Designing a nanobody against an AcrR family regulator

The nanobody covers a patch of helices and loops on an AcrR family transcriptional regulator from Rhizomicrobium, where hydrophobic side chains lie among charged ones and exposed backbone.

Target sequence: MPRTLSQEDIAEFREQACAAASRLFAERGTDGVTMRALAEVMGISPMKPYHYFRDKEEILATSVMRAFNRFVSAVEEAEKEPGSALERAYAKRRAYVAFALAEPDSYRIMFEMPYPDLNKYPELAEAVERCRWTMRRSMDALIAEGLVEGNPSTLGYVFWCSLHGPVSLYLAGKLDSEAQLETLLDLGIKGLLAGLAPAQA

Starting nanobody: QVQLVESGGGLVQAGGSLRLSCAASGITVSSYAMAWYRQDPGKQRALVARIMPSGSLVYDDSVKGRFTISRDNAKNTVHLQMNSLKPEDTAVYYCNALDLQEVKEYWGQGTQVTVSS

A model of the two together, with the target as the first chain:
């Protein structure tokens, strides 16, 4: 029954394909995924994905972009916390951890796999940049409140490492419990705040 | 049980002065990073001034030269001397204590400062 595909039909297929693709990319890596394998998992014709995407690189770029947009939206909502820079930072950490636990395949394709060339995918580049700005804003706020000193971009990566290490170990089954994950996150932040505090006057 | 109790807020005309006080119990003010924050309606709490255990001071740029944070270790209190007040200084002011080792904050209930033109 031929009919013109609606914008709603296109959007629904792209969403379903990105969800299936995120799992495959997270499980198999980029080289382990083909358009045929995607079609098989979705229970569709091997050629149908090509009606919506040029190739698997576009699917990966779209999947990563969508994951970043969901992640950043959650972090930006947490950022509305009305308290101090520290209270906002802890709210954002809770959103970070909640995302990783709810969407582990998305977390892996965002942070544990190489992206497609960002110059080819401007919407992905924008999503990644939006994410970098959430991190930069946290560091700027901590600096403004006199709690840390340093280059805000470098500080952002240092604090991200303190989240990513424990979270990635937890998702890999290398930690004993969620309570252990929280302990590692707490000790990491306490150590960084102590070590990065401004020099005495 | 940590408690911070602010006092000294009120209504003052532009150009006037107020002295806010924060009486602390359950902590020693010399061992904590003590601070005053302000909150405007619909806005996040913003640092006004902080005094570190070391004695180092941090001020928001908008209050430098007008406001002075100090602590009285014998009375276990922290003060904010607010001079040359402007209508823009109108806000609820909160005392804050930060345990730097545990990264734990304690808040007072706030005191209203209103500066009329």
């Amino acid at each position: 029954m031929p009919r013109t595909l609606s914008q709603e039909d296109i959007a629904e297929f792209r969403e379903q394909a990105c969800a299936a693709a995120s799992r495959l990319f997270a499980e198999r890596g980029t080289d382990g995924v083909t358009m045929r394998a995607l079609a098989e998992v979705m229970g569709i014709s091997p050629m149908k994905p090509y009606h919506y995407f040029r190739d698997k690189e576009e699917i990966l770029a779209t999947s990563v972009m969508r994951a970043f947009n969901r992640f950043v939206s959650a972090v930006e909502e947490a950022e509305k916390e009305p308290g101090s820079a520290l209270e906002r930072a802890y709210a954002k950490r809770r959103a970070y951890v909640a995302f990783a636990l709810a969407e582990p395949d998305s977390y892996r394709i965002m942070f544990e796999m190489p992206y497609p060339d960002l110059n080819k995918y401007p919407e992905l580049a924008e999503a990644v940049e939006r994410c970098r700005w959430t991190m930069r804003r946290s560091m700027d706020a901590l600096i403004a409140e006199g709690l840390v000193e340093g280059n805000p971009s470098t500080l952002g990566y240092v604090f991200w490492c303190s989240l990513h290490g424990p979270v990635s170990l937890y998702l890999a089954g290398k930690l004993d419990s969620e309570a252990q994950l929280e302990t590692l996150l707490d000790l990491g932040i306490k150590g960084l705040l102590a070590g990065l505090a401004p020099a005495q006057a | 049980q940590v408690q911070l109790v602010e006092s000294g807020g009120g209504l003052v005309q532009a150009g006037g002065s107020l002295r806010l006080s924060c009486a602390a119990s359950g902590i020693t003010v010399s061992s904590y990073a003590m601070a005053w924050y302000r909150q405007d309606p619909g806005k996040q709490r913003a640092l006004v001034a902080r005094i570190m255990p070391s004695g180092s001071l941090v001020y928001d740029d908008s209050v430098k030269g007008r406001f002075t944070i100090s602590r009285d270790n014998a009375k276990n209190t922290v003060h904010l001397q607010m001079n040359s007040l402007k209508p823009e200084d109108t806000a609820v002011y909160y005392c804050n204590a930060l345990d730097l080792q545990e990264v734990k904050e304690y808040w007072g209930q706030g005191t209203q400062v209103t500066v009329s033109s």

All structures and outcomes here are computed, and none has been tested by experiment. Numbering is sequential along each chain, not by an antibody scheme. Substitutions are always in the binder, and each variant is built on and compared with the best design so far.

At the start, the binder's CDR3 loop lies against the target's Leu86, Tyr90, Lys190 and Leu193. CDR2 meets the target's Glu145, Gly146 and Gln200, while the framework touches Glu145 and the stretch from Glu79 to Arg88.

What happens with S54H and V58F in CDR2 and E105M in CDR3?

Prediction: the variant ranks lower. Met105 removes a negative charge near the target's Glu87 and packs more widely, but gives up a hydrogen bond to its Ser84. Framework hydrogen bonds to the target's Glu81 and Pro82 also disappear.

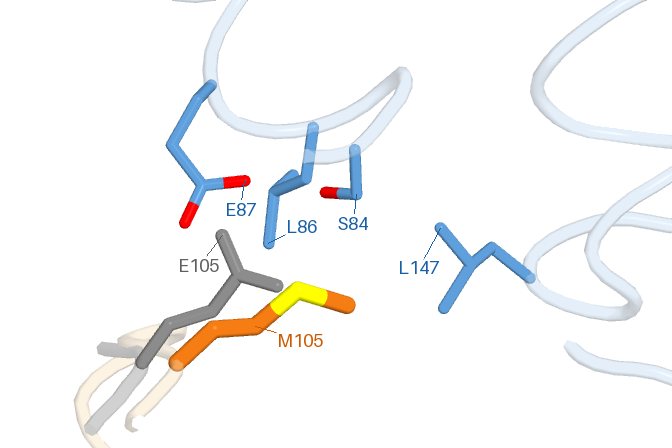
E105M beside Ser84, Leu86, Glu87 and Leu147, with the old side chain gray, the new one orange and target residues blue. The close-ups each come from a single predicted structure, whose polar contacts are dashed; a bond that most other predictions lack is treated as absent in the text.

What if V58F and E105M come instead with R50Y and S56A in CDR2?

Prediction: a large loss, with no reliable placement on the target. The binder's Arg50 had formed a salt bridge and a hydrogen bond with the target's Glu145, and tyrosine lacks the charge for the former.

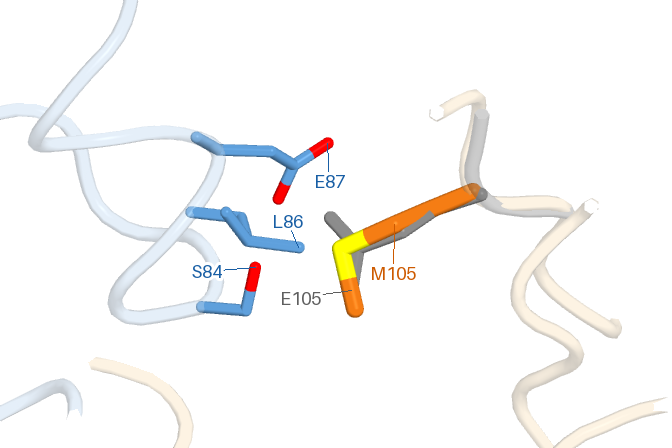
E105M laid onto the earlier pose, near the target's Ser84, Leu86 and Glu87.

How does S54N fare alongside E102I, V103I and E105P in CDR3?

Prediction: binding is much less likely, by the model. Ile102 cannot keep the salt bridge to the target's Lys190, and Pro105 loses contact with its Ser84 and Leu86. Ile103 retains valine's partners, so it seems a less likely cause.

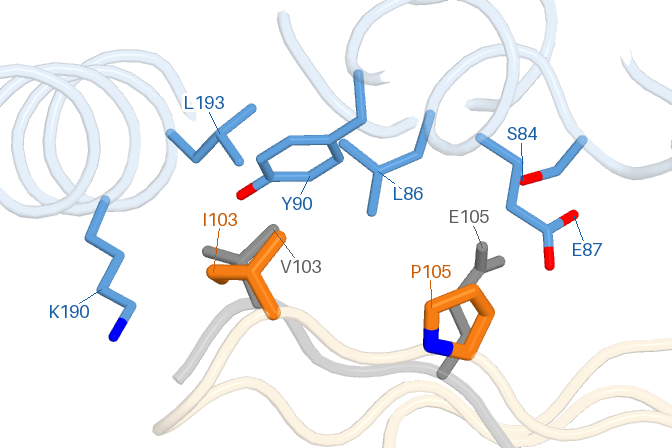
V103I and E105P with the target's Leu86, Glu87, Tyr90 and Leu193.

What do R50H and S54T in CDR2 do together with L98F in CDR3?

Prediction: the variant ranks far lower, and its position is uncertain. Histidine is shorter than arginine and mostly uncharged, so it may fail to hold the target's Glu145.

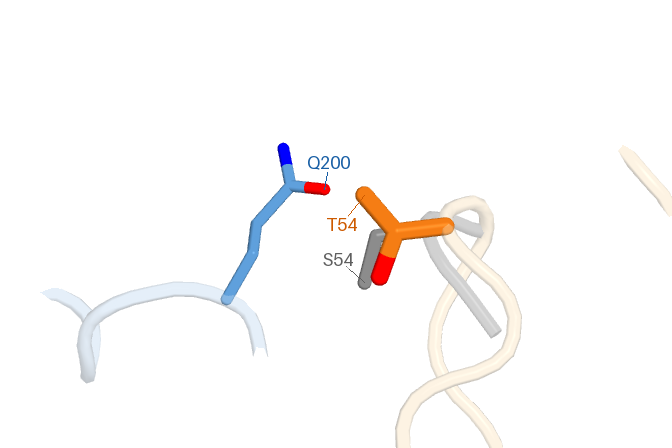
S54T laid onto the earlier pose, near the target's Gln200.

How does the interface respond to V58K, L98V and V103L?

Prediction: this is a poorer predicted binder. The shorter Val98 hardly reaches the target's Leu86, and Leu103 trades that residue for Ile189. Leaving Leu86 less covered may be the cost, though the binder's Arg50 also loses its salt bridge.

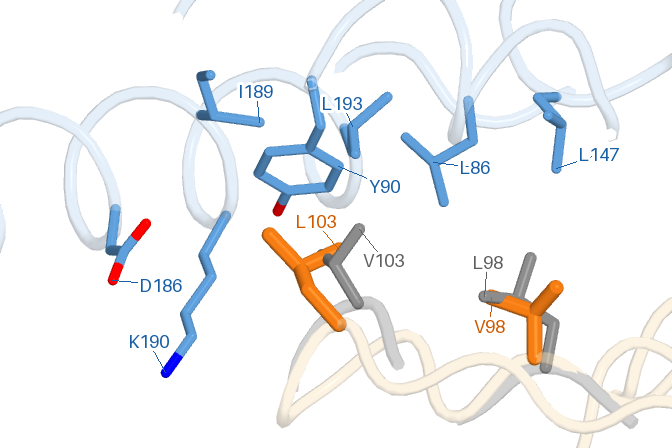
V103L and L98V with the target's Leu86, Tyr90, Ile189 and Leu193.

What comes of S56Y, L98F and E105L?

Prediction: the variant is less likely to bind, by the model. Tyr56 gains packing on the target's Pro198 and Gln200, and Phe98 on its Leu147, while Leu105 gives up the bond to its Ser84. The contacts do not clearly explain the loss.

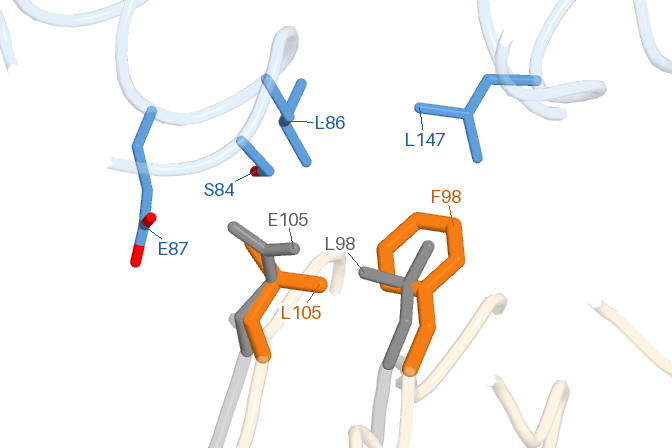
E105L and L98F with the target's Ser84, Leu86, Glu87 and Leu147.

Where do R50Y, V58I and V103L leave the design?

Prediction: far lower in rank, without a dependable pose. The substitutions at 58 and 103 are conservative, which points suspicion at the removal of the binder's Arg50.

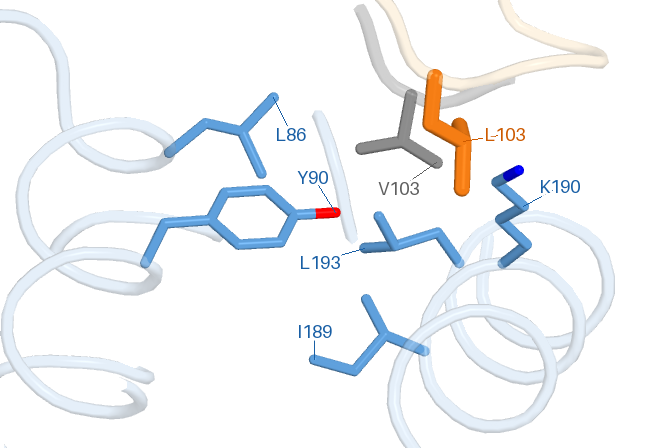
V103L laid onto the earlier pose, near the target's Leu86, Tyr90 and Leu193.

What about V58H in CDR2 with Q101K and V103I in CDR3?

Prediction: the rank is essentially unchanged, and the starting design stays. His58 adds a hydrogen bond to the backbone of the target's Ala144, Ile103 keeps valine's partners, and Lys101, like the glutamine before it, only grazes the target's Lys190.

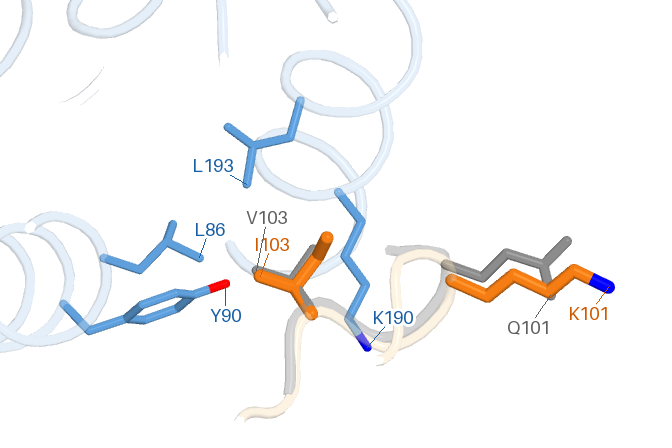
V103I and Q101K with the target's Leu86, Tyr90, Lys190 and Leu193.

What is the effect of A33Y in CDR1, M52Y in CDR2 and E105I in CDR3?

Prediction: a gain, and all three are carried forward. Positions 33 and 52 had no steady contact. Now Tyr33 packs on the target's Leu147, while Tyr52 hydrogen-bonds to the backbone of its Gly146 and rests against Gln200 and Ala201. Ile105 lies on the target's Leu86 and Glu87 without a repelling charge. Other uncharged residues at 105 came with losses, so the tyrosines' reach may matter, but no substitution is isolated.

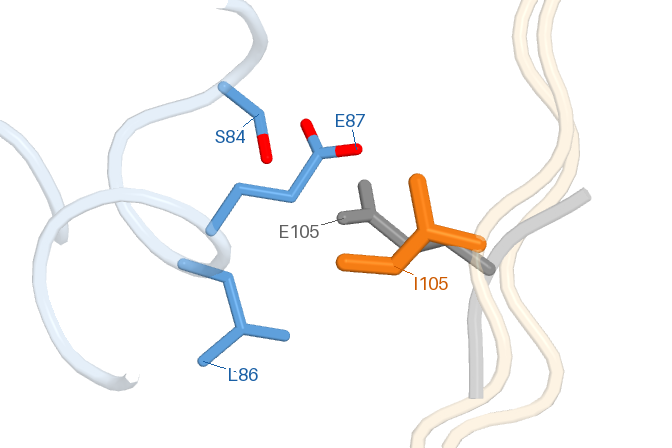
E105I beside the target's Ser84, Leu86 and Glu87.

From this design, what follows from Y52H and S54V in CDR2 and L100W in CDR3?

Prediction: a large loss. His52 no longer bonds to the target's Gly146, and Val54 lacks the hydroxyl with which serine bonded to the backbone of its Gln200. Trp100 spreads from the target's Leu193 onto Leu147 and Ala194, apparently without compensating.

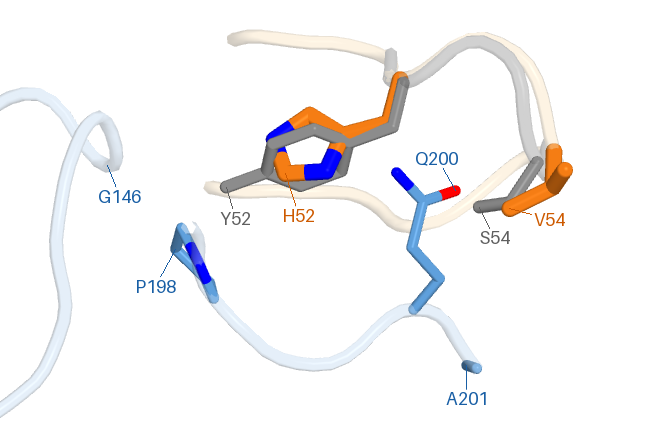
Y52H and S54V with the target's Gly146, Pro198, Gln200 and Ala201.

What if Y52M and I105E restore two starting residues, along with L57I in CDR2?

Prediction: this is a much poorer predicted binder. Met52 cannot make tyrosine's bond to the target's Gly146, and Glu105 regains the bond to its Ser84 but again sits near the like-charged Glu87. The binder's Tyr33 also loses its contact, suggesting that it depends on the other two positions.

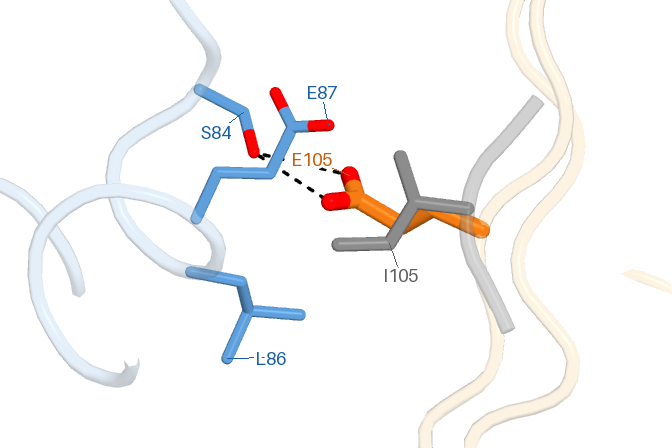
I105E beside the target's Ser84, Leu86 and Glu87.

How do Y33L, L98W and I105V perform?

Prediction: the variant ranks far lower and has no trustworthy pose. Leu33 may be too short to reach the target's Leu147, or Trp98 too bulky beside its Leu86, but there are no contacts to judge by.

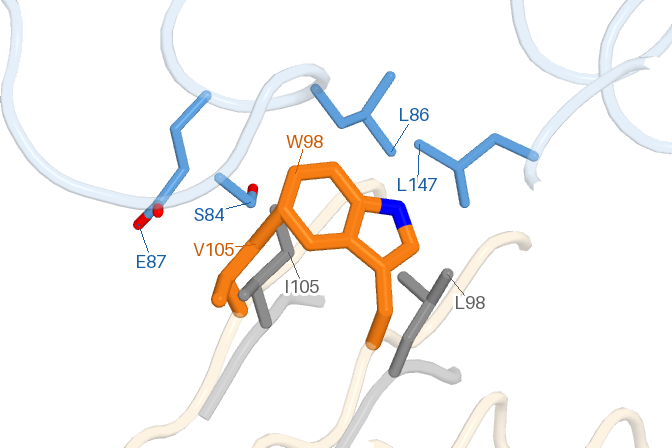
L98W and I105V with the target's Ser84, Leu86, Glu87 and Leu147.

What results from Y33D, S56A and I105G?

Prediction: binding is far less likely, by the model. Asp33 leaves the target's Leu147, Ala56 loses serine's bond to the backbone of its Gln200, and Gly105 has no side chain to cover its Leu86. The lost hydrophobic packing is a plausible cause.

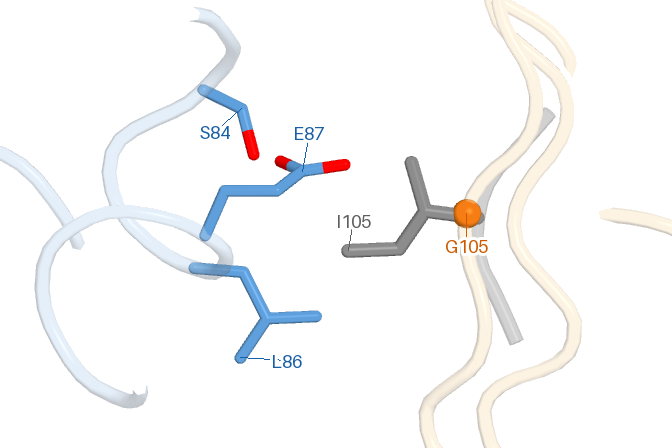
I105G beside the target's Ser84, Leu86 and Glu87.

How does the design take R50H, S56D, L98F and L100M?

Prediction: a large loss, with no convincing placement. In the best design so far, Arg50 bonds to the backbone of the target's Glu145, which histidine may be too short to reach.

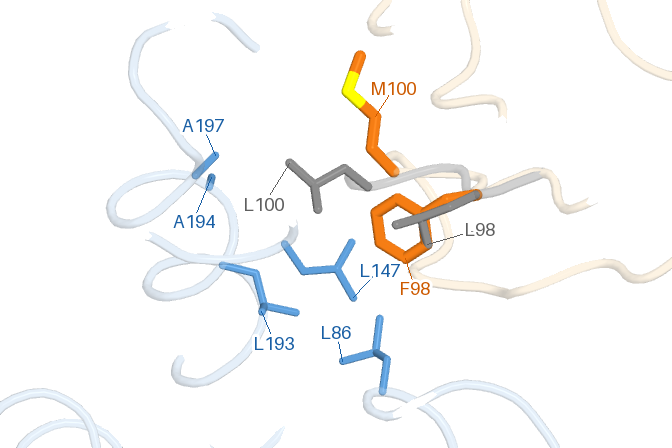
L98F and L100M laid onto the earlier pose, near the target's Leu86, Leu147 and Leu193.

What happens when R50K joins Y52I, L98V and V103I?

Prediction: the rank falls steeply and the pose is unresolved. Lysine keeps the positive charge, so arginine's hydrogen-bonding shape may matter, although removing the binder's Tyr52 and shortening its Leu98 could also explain the result.

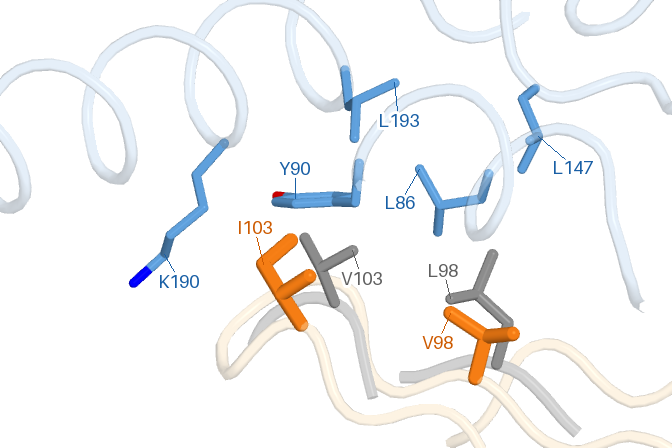
V103I and L98V with the target's Leu86, Tyr90, Lys190 and Leu193.

What do R50E, S56G and V103L bring?

Prediction: a far poorer predicted binder that cannot be placed reliably. Glu50 would put a negative charge near the target's Glu145, and it cannot donate arginine's hydrogen bond.

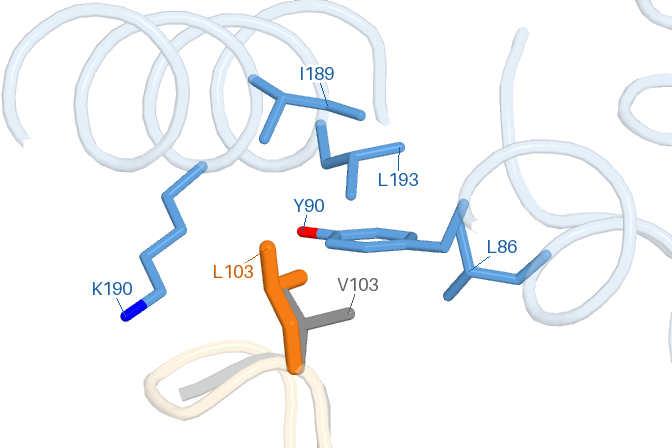
V103L laid onto the earlier pose, near the target's Tyr90, Ile189 and Leu193.

How does S56G fare with V58H, L100I and Q101K?

Prediction: the variant is more likely to bind, by the model, and all four are kept. His58 bonds to the backbone of the target's Ala144 and packs on its Gly146. Gly56 gives up a bond to the target's Gln200, but the backbone of the binder's Leu57 makes one, perhaps helped by glycine's flexibility. Ile100 stays on the target's Leu193. V58H and Q101K appeared earlier without a gain, so the benefit seems to depend on the combination.

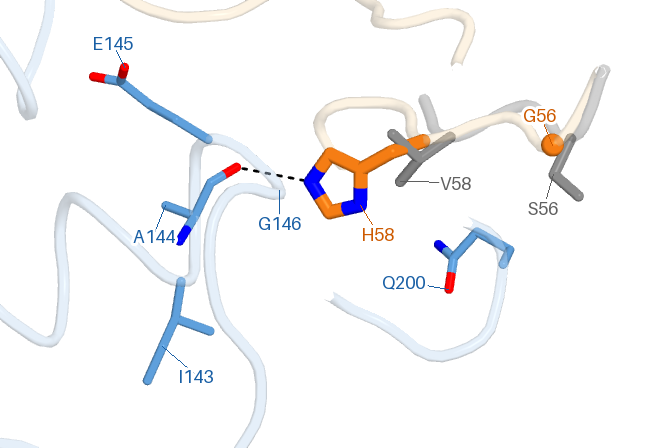
V58H and S56G with the target's Ala144, Glu145, Gly146 and Gln200.

What is the outcome of R50W, H58S, V103K and I105H?

Prediction: a large loss, and no credible pose. The substitutions remove the side chains bonded to the target's Glu145 and Ala144, and Lys103 would bring a charge into a largely hydrophobic site beside its Lys190.

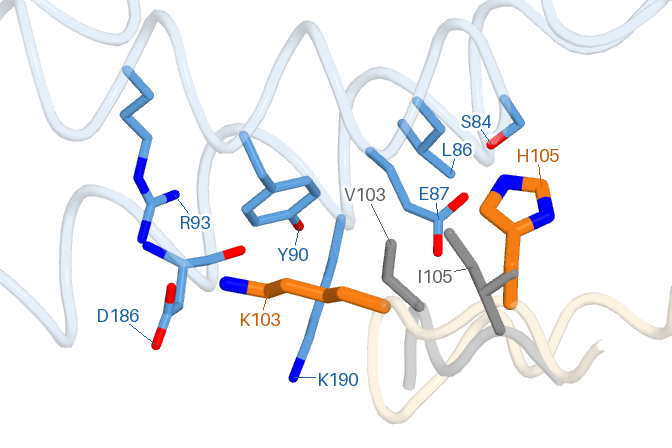
V103K and I105H laid onto the earlier pose, near the target's Leu86, Glu87, Tyr90 and Lys190.

The best design overall carries A33Y, M52Y, S56G, V58H, L100I, Q101K and E105I. It ranks far above the start, and its interface is predicted with confidence.

Final nanobody: QVQLVESGGGLVQAGGSLRLSCAASGITVSSYYMAWYRQDPGKQRALVARIYPSGGLHYDDSVKGRFTISRDNAKNTVHLQMNSLKPEDTAVYYCNALDIKEVKIYWGQGTQVTVSS

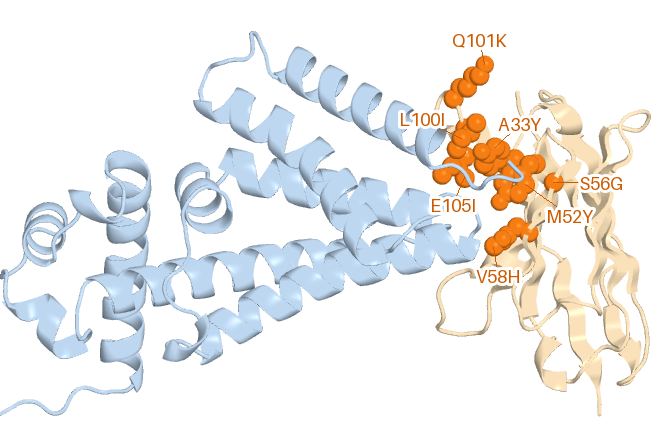
The final complex, with the target pale blue, the binder pale orange and side chains that differ from the start as orange spheres.

The predictions favor a binder that hydrogen-bonds to the target's exposed backbone, with His58 at Ala144, Arg50 at Glu145, Tyr52 at Gly146 and Ser54 at Gln200. Every variant replacing Arg50 lost a reliable pose, although each had other substitutions too.

They also favor a tyrosine at 33 on the target's Leu147, and medium-sized aliphatic side chains at 98, 100, 103 and 105 over its Leu86, Tyr90 and Leu193. The binder's Glu102 pairs with the target's Lys190, while framework Tyr37, Gln44 and Trp107 bond to the target's Glu145, Arg88 and Glu87, respectively.

The changes to avoid, by these predictions, are replacing Arg50 or either new tyrosine, putting bulky aromatics at 98 or 100, uncovering the target's Leu86, and returning a negative charge beside its Glu87. Because substitutions always came in groups, each of these preferences is an inference.